Mutations in a minibinder modeled against a GNAT family protein

The target was a GNAT family protein, or possibly one domain of it, with the sequence: MRVPLTDTTIKSVEDVAEMLEDEDYYFLICVKGEDGDPEPVGVVAFGWVSSPGERGNLMYWVAPEHQGNGYVTEGTELFLDYAFGECGFHKVDARVLVPNEPSWKALEKLGFEREGQRRDDAILDGEYVDAYSYGLLDEEWLDN

The starting design was a 65-residue minibinder: HEPFLEKVFKDPKKARRFLRRLLGGRIEEYLGDDLEDFEKTFLTKRFRVKVIVKDKIVRVRLFKR

Backbone model:
């Protein structure tokens, strides 16, 4: 079953973790909290997979107060190492709304290639917006 | 500060399946018939993996090597 992170009002990491508790491919992104214990600040996950070890649809979320600190980039790097290097996935794809420039720029910095633009693919603030489709292949990640 | 990844399992059967996938046979000596508390660090090709089992809850923490 797909986990539709974009279909809910996400207010906290706990809400996302509850939605994902039965999924095989998700990790909490954590920072060092008080006393050195990990504090969850975000999630990186496959929202669905075509079959185990084949292709996964990347989704991520970071709490607004923690955005802009590079946590998505660092957490996604570790997740991709896991997905490509340990689980043997061939391809990771991602869908990002066109107005979300920080998100799709982060994907390009990670080496994702833009594969297309889907017209009127979501509603944002009551308006239809396009989404970019991105992809990354195991040989592109692991050979780098 | 530096992020790391964590997975938490409340279901020991799901935890065993995940850990076998991530760590292979090395985890088997720690996952006897009854899931007893332990804390152990393993190395994979890509990760330093800290596994913490307490009161049937399994936490798996991944750090870049």
């Amino acid at each position: 079953m797909r986990v539709p992170l974009t279909d809910t009002t996400i207010k906290s990491v706990e809400d996302v973790a509850e939605m994902l508790e039965d999924e095989d491919y998700y990790f909490l992104i954590c920072v060092k909290g008080e006393d050195g214990d990990p504090e969850p600040v975000g999630v990186v996950a496959f929202g669905w997979v075509s079959s185990p070890g084949e292709r996964g649809n990347l989704m991520y979320w970071v709490a607004p107060e923690h955005q802009g600190n590079g946590y998505v980039t660092e957490g996604t790097e570790l997740f991709l190492d896991y997905a490509f290097g340990e689980c043997g996935f061939h391809k990771v794809d991602a869908r990002v709304l066109v107005p979300n420039e920080p998100s799709w720029k982060a994907l390009e910095k990670l080496g994702f290639e833009r594969e297309g633009q889907r017209r009127d693919d979501a509603i944002l603030d009551g308006e239809y917006v396009d989404a970019y489709s991105y992809g990354l292949l195991d040989e592109e990640w692991l050979d780098n | 500060h530096e992020p790391f990844l964590e997975k938490v399992f409340k279901d020991p059967k799901k935890a065993r399946r995940f850990l076998r996938r991530l760590l292979g046979g090395r985890i088997e000596e720690y996952l006897g018939d009854d899931l007893e508390d332990f804390e152990k660090t393993f190395l994979t090709k890509r990760f330093r993996v800290k596994v913490i089992v307490k009161d049937k809850i399994v936490r798996v923490r991944l750090f870049k090597r």

All complexes were modeled, so every structure and binding outcome is a prediction rather than a measurement.

Binding was evaluated for glutamate in place of the binder's Lys7, which was predicted neither to help nor to hurt. Lys7, in the first strand, had packed against the target's Tyr26 and Phe27 and hydrogen-bonded to the backbone of Glu23. Glutamate kept only the packing, suggesting that the bond and the positive charge were dispensable here. The starting design remained the incumbent, the best design so far.

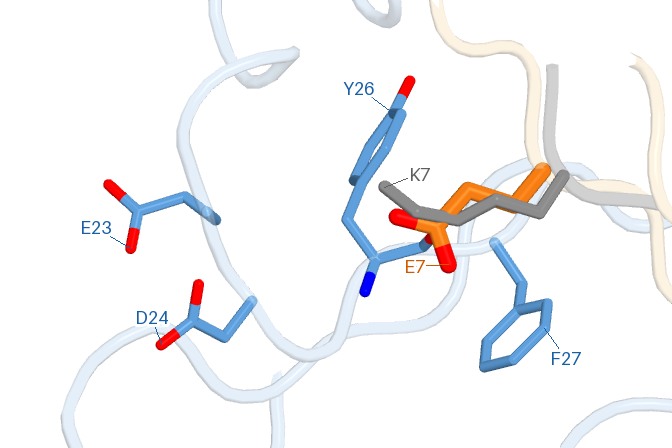
Glutamate (orange, new) in place of Lys7 (gray, old), with target residues Glu23, Tyr26 and Phe27 in blue. Each close-up shows one of several predicted models, with close polar atoms joined by dashes; a bond that most other predictions lack is treated as absent in the text.

Judged against the incumbent, the variant with histidine in place of Pro3 and methionine in place of Arg21 had a far looser predicted hold. Pro3, in the opening loop, had touched the target's Glu74, while Arg21, in the first helix, had contacted its Tyr25 and Cys87. Methionine could not have reproduced arginine's hydrogen bond to Tyr25, but the variant had no reliable placement, and neither mutation could be singled out.

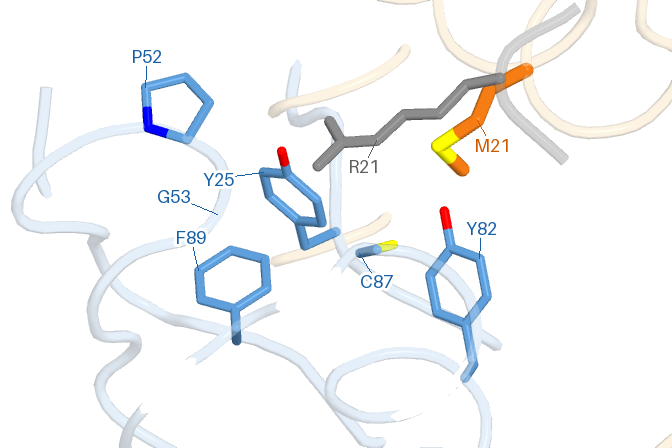
Methionine in place of Arg21, overlaid on the incumbent's pose near target Tyr25, Tyr82 and Cys87.

Predicted affinity with tryptophan in place of Phe4 and aspartate in place of Arg21 turned out much lower. Phe4, in the first strand, had paired its backbone with the target's Cys30 and packed against Cys30 and Pro38. No dependable complex emerged. The larger ring, the charge reversal at position 21 or both could have been responsible.

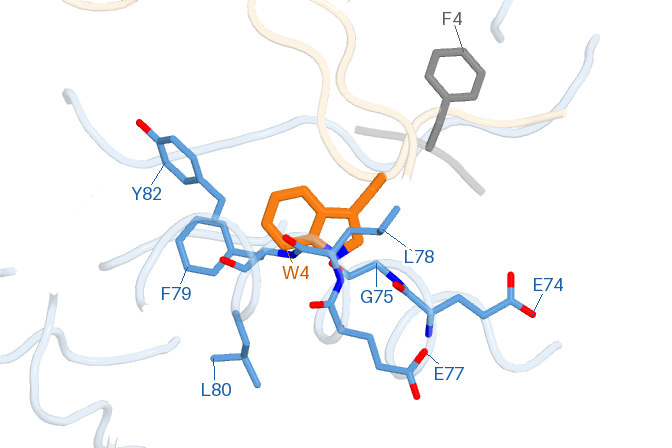
Tryptophan in place of Phe4, overlaid on the incumbent's pose, with target Glu74, Leu78 and Phe79 drawn.

The computed outcome for leucine in place of Phe18, compared with the incumbent, was a large loss. From the first helix, Phe18 had rested against the target's Phe27 and Tyr82, and with leucine the binder could not be docked convincingly. Since leucine is also hydrophobic, this patch probably required the size or flat face of an aromatic ring.

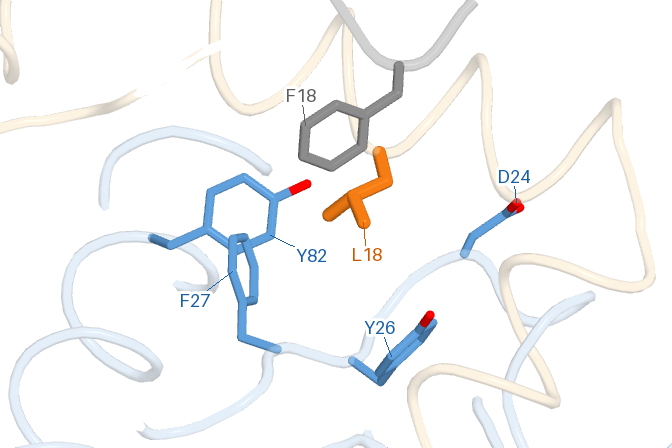
Leucine in place of Phe18, overlaid on the incumbent's pose near target Phe27 and Tyr82.

With tyrosine in place of Leu5, modeled affinity moved sharply downward. Leu5 had reached from the first strand into a hydrophobic pocket formed by the target's Phe27, Ile29, Gly75, Leu78 and Phe79. Tyrosine gained a hydrogen bond to Glu74 but lost Phe79, and the binder's Leu62 lost contact with the target's Tyr82. The longer, polar-tipped side chain apparently fitted the pocket poorly, which the new bond did not offset.

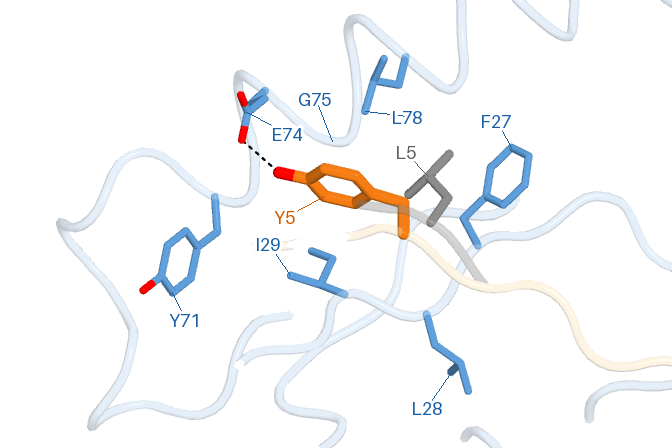
Tyrosine in place of Leu5, with target Phe27, Ile29, Glu74 and Leu78.

Phenylalanine in place of Leu5 was tested with histidine in place of Leu62, and predicted affinity worsened greatly. Leu62, in the fourth strand, had packed against the target's Phe27 and Tyr82, so both mutations altered the same hydrophobic surface. The variant's position on the target was uncertain. Crowding by a ring at position 5 would agree with the tyrosine result, although the more polar histidine may also have contributed.

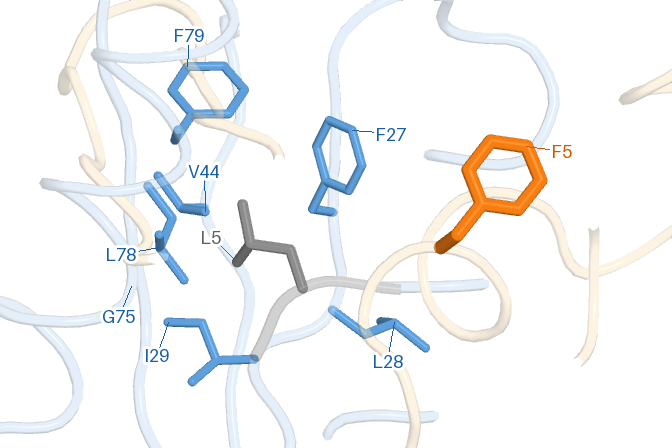
Phenylalanine in place of Leu5, overlaid on the incumbent's pose among target Phe27, Ile29, Leu78 and Phe79.

Binding was evaluated for arginine in place of Lys7 with asparagine in place of Phe47, which was predicted to hurt severely. Phe47, in the third strand, had covered the target's Leu78, Asp81, Tyr82 and Glu86. No trustworthy arrangement was obtained. Exchanging that broad ring for a small amide seemed the likelier cause, since position 7 had tolerated even a charge reversal, but the mutations were not separated.

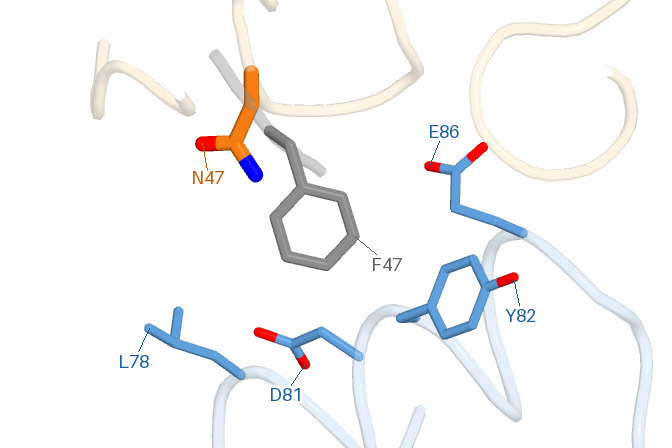
Asparagine in place of Phe47, overlaid on the incumbent's pose near target Leu78, Asp81, Tyr82 and Glu86.

Against the incumbent, the variant with phenylalanine in place of Lys7 and histidine in place of Arg46 had a looser modeled hold. Phenylalanine still packed on the target's Tyr26 and Phe27 but lacked the bond to Glu23. Histidine, in a loop, kept the backbone hydrogen bond to Glu86 while its packing shifted from Asp81 to Gly85 and Glu86. Binder residues 8 to 10 gained contacts with the target's Glu21 and Asp22, but Lys14 lost its salt bridge to Asp22 and Phe18 left Phe27. Those losses may have outweighed the gains.

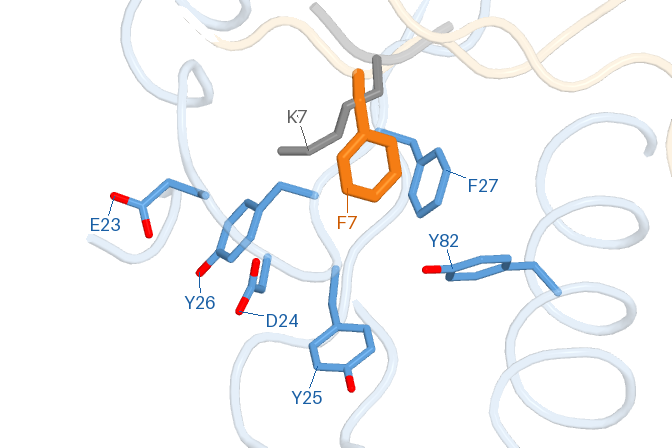
Phenylalanine in place of Lys7, with target Glu23, Tyr26 and Phe27.

Predicted affinity with arginine in place of His1 turned out higher. Histidine, at the binder's amino terminus, had only grazed the target's Val31. Arginine packed against it, hydrogen-bonded to Tyr71 and the backbone of Lys32, and formed a salt bridge with Glu39. Its length and charged tip plausibly brought these polar partners within reach. This variant became the incumbent.

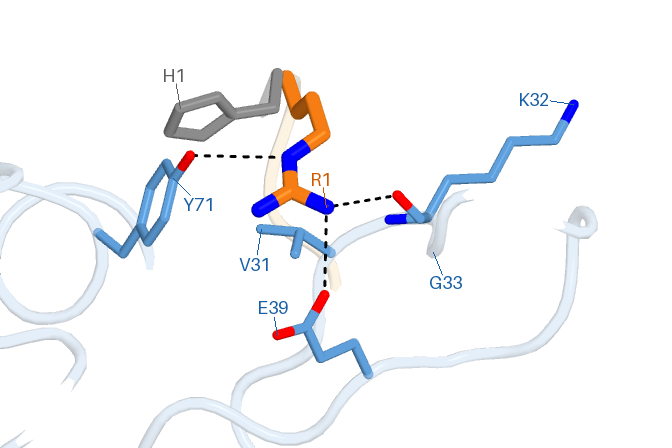
Arginine in place of His1, with target Val31, Lys32, Glu39 and Tyr71.

The computed outcome for glutamate in place of Leu5 with methionine in place of Phe18 was a large loss relative to the new incumbent. Both original side chains had packed on the target's Phe27, and the variant found no well-defined binding position. Either a charge in the pocket or removal of the ring beside the target's Tyr82 might have sufficed.

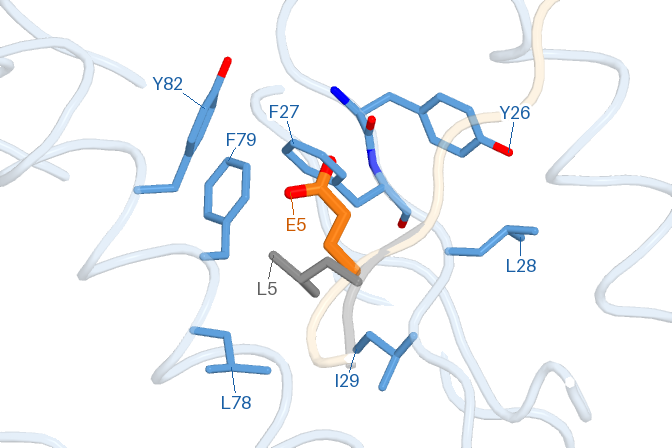
Glutamate in place of Leu5, overlaid on the incumbent's pose near target Phe27, Leu78 and Phe79.

With glutamate in place of Leu5 alone, modeled affinity moved steeply downward. Again no reliable complex formed, showing that this mutation did not need the change at position 18 to do such damage. Burying a carboxylate among the target's Phe27, Leu78 and Phe79 would cost it its hydration without supplying an opposite charge.

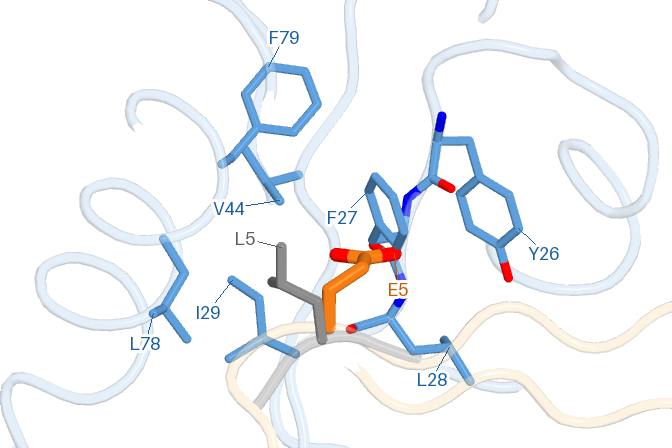
Glutamate alone in place of Leu5, overlaid on the incumbent's pose near target Phe27, Ile29, Leu78 and Phe79.

Serine in place of Phe4 was tested with tyrosine in place of Arg46, and predicted affinity was roughly maintained. Serine preserved the backbone pairing with the target's Cys30 but gave up packing on Cys30, Val31 and Pro38, and the binder's Arg1 lost its salt bridge. Tyrosine kept arginine's contacts and added packing on the target's Glu86 and Leu142. The effects may have canceled, or both may have been small. Neither mutation was retained.

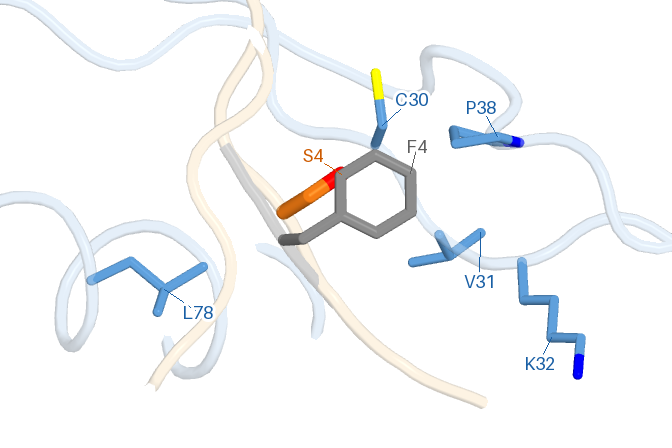
Serine in place of Phe4, with target Cys30, Val31 and Pro38.

Binding was evaluated for glutamate in place of Arg1 with histidine in place of Phe9, which was predicted to make little difference. Glutamate lost arginine's polar contacts and merely touched the target's Lys32. Phe9, in the first strand, had brushed the target's Glu21, whereas histidine had no lasting contact. The binder's Lys7 and Val8 gained contacts with the target's Tyr26, possibly compensating, but the result cast doubt on how much arginine's bonds were worth. The incumbent was kept.

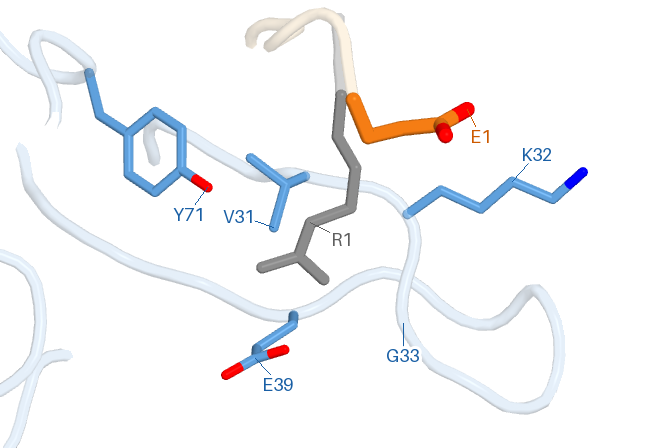
Glutamate in place of Arg1, with target Val31, Lys32, Glu39 and Tyr71.

Judged against the incumbent, the variant with tyrosine in place of Glu6 and aspartate in place of Glu28 had a firmer predicted hold. Glu6, in the first strand, had contributed only backbone pairing with the target's Leu28. Tyrosine preserved this, packed against Val13, Ala17, Leu28, Cys30 and Pro38, and hydrogen-bonded to Glu14. The binder's Val8 also reached the target's Ala17, and Lys10 formed a salt bridge with Glu18, though some packing elsewhere lapsed. Binder position 28, in the second helix, had no steady target contact before or after. A ring covering a nonpolar patch was therefore the likelier explanation, although tyrosine was not tested alone. Both mutations passed into the new incumbent.

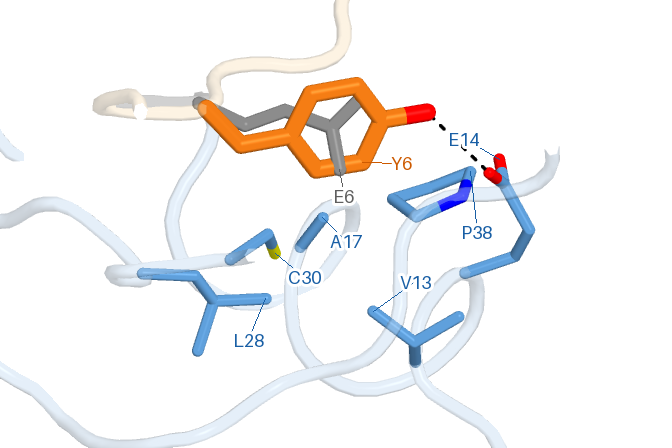
Tyrosine in place of Glu6, with target Val13, Glu14, Ala17, Leu28, Cys30 and Pro38.

Predicted affinity with tryptophan in place of Arg1 turned out lower. In this incumbent, arginine only skimmed the target's Val31 and Tyr71, and tryptophan lay against Lys32 instead. These sparse contacts did not explain the decline.

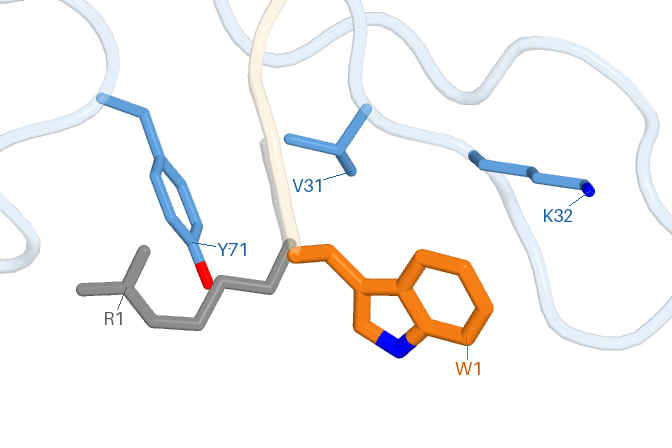
Tryptophan in place of Arg1, with target Val31, Lys32 and Tyr71.

The computed outcome for histidine in place of Phe4 with leucine in place of Lys7 was a loss against the incumbent. Histidine kept phenylalanine's contacts and added a hydrogen bond to the backbone of the target's Cys30. Leucine stayed on Phe27 but could not make lysine's bonds to the backbones of Leu20 and Glu23, and the binder's Lys10 and Asp11 lost their backbone bonds to the target's Glu21. Loosening of this stretch may have mattered, though neither mutation was isolated.

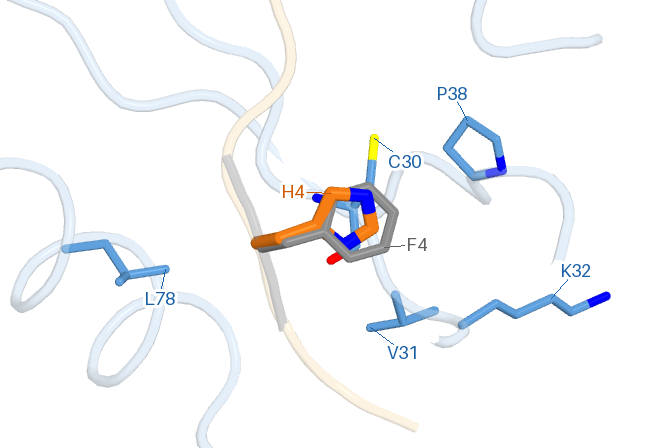
Histidine in place of Phe4, with target Cys30, Val31 and Pro38.

With methionine in place of Phe9, modeled affinity barely moved. Both side chains packed against the target's Glu21, suggesting that this peripheral contact did not require a ring. The incumbent kept phenylalanine.

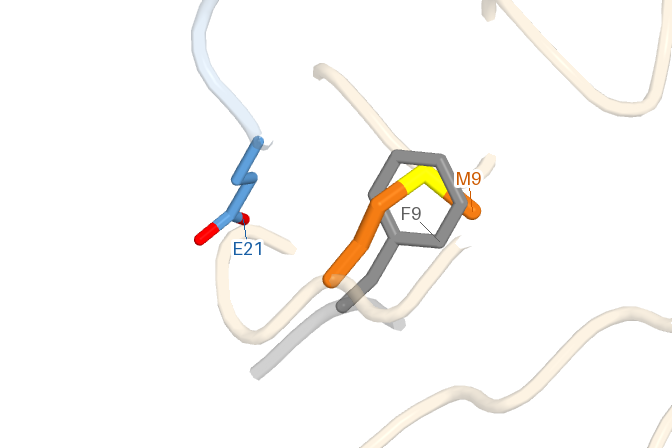
Methionine in place of Phe9, beside target Glu21.

Valine was tested in place of Pro3, and predicted affinity was essentially maintained. Valine retained contact with the target's Glu74 and added Tyr71, while the binder's Phe4 reached the target's Lys32. The extra packing apparently counted for little, and proline stayed.

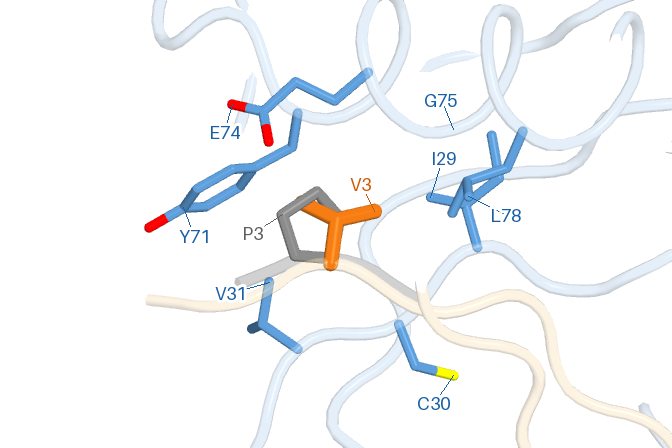
Valine in place of Pro3, with target Tyr71 and Glu74.

Binding was evaluated for methionine in place of Leu22, which was predicted neither to help nor to hurt. From the first helix, either side chain packed on the target's Tyr82 and Glu86, as might be expected of similarly sized hydrophobic residues. Elsewhere, the binder's Leu62 gained contact with the target's Phe27, and Tyr6 lost its hydrogen bond to Glu14. The incumbent was unchanged.

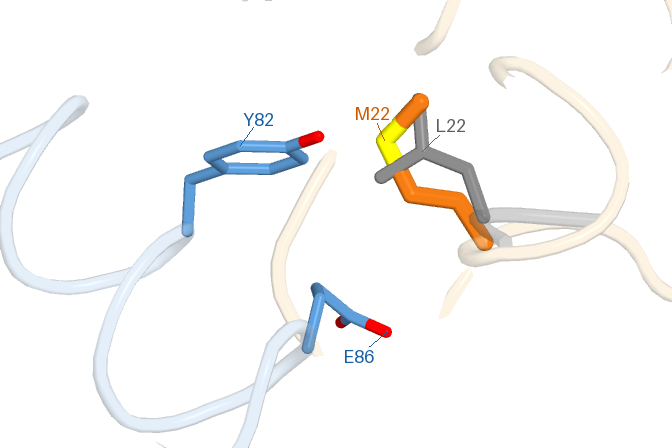
Methionine in place of Leu22, with target Tyr82 and Glu86.

The best design overall carried arginine in place of His1, tyrosine in place of Glu6 and aspartate in place of Glu28. Its interface was modeled with confidence, and its predicted binding was far better than that of the starting design. Its sequence was: REPFLYKVFKDPKKARRFLRRLLGGRIDEYLGDDLEDFEKTFLTKRFRVKVIVKDKIVRVRLFKR

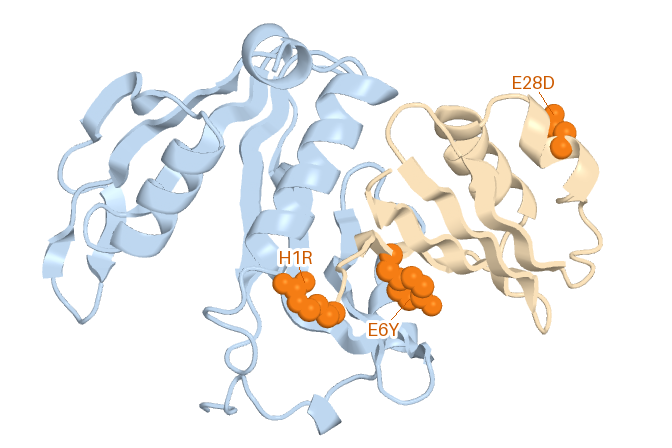
The final complex, with the target pale blue, the binder pale orange and the side chains that differ from the start as orange spheres.

The predictions favored a binder strand paired through positions 4 and 6 with the target's Cys30 and Leu28, flanked by well-fitted hydrophobic side chains. Position 5 was best served by leucine in the pocket of the target's Phe27, Gly75, Leu78 and Phe79, and position 18 by phenylalanine against Phe27 and Tyr82. With less certainty, because the mutations came in pairs, they favored tyrosine at position 6 over the target's Val13, Ala17 and Pro38, phenylalanine at 47 over Leu78 and Tyr82, and arginine at 21, which finally contacted Tyr82 and Cys87.

Around this core, the binder's Lys10, Lys14, Arg59 and Lys64 formed salt bridges with the target's Glu18, Asp22, Glu14 and Asp81, respectively, although none was tested by mutation. Arginine was preferred to histidine or tryptophan at position 1 but made no substantial contact in the final model. Positions 3, 9 and 22 tolerated other hydrophobic residues without predicted gain. The predictions argued against a ring or a negative charge at position 5, against giving up the ring at 18 and, tentatively, against hydrophobic residues at 7 or a small polar residue at 47.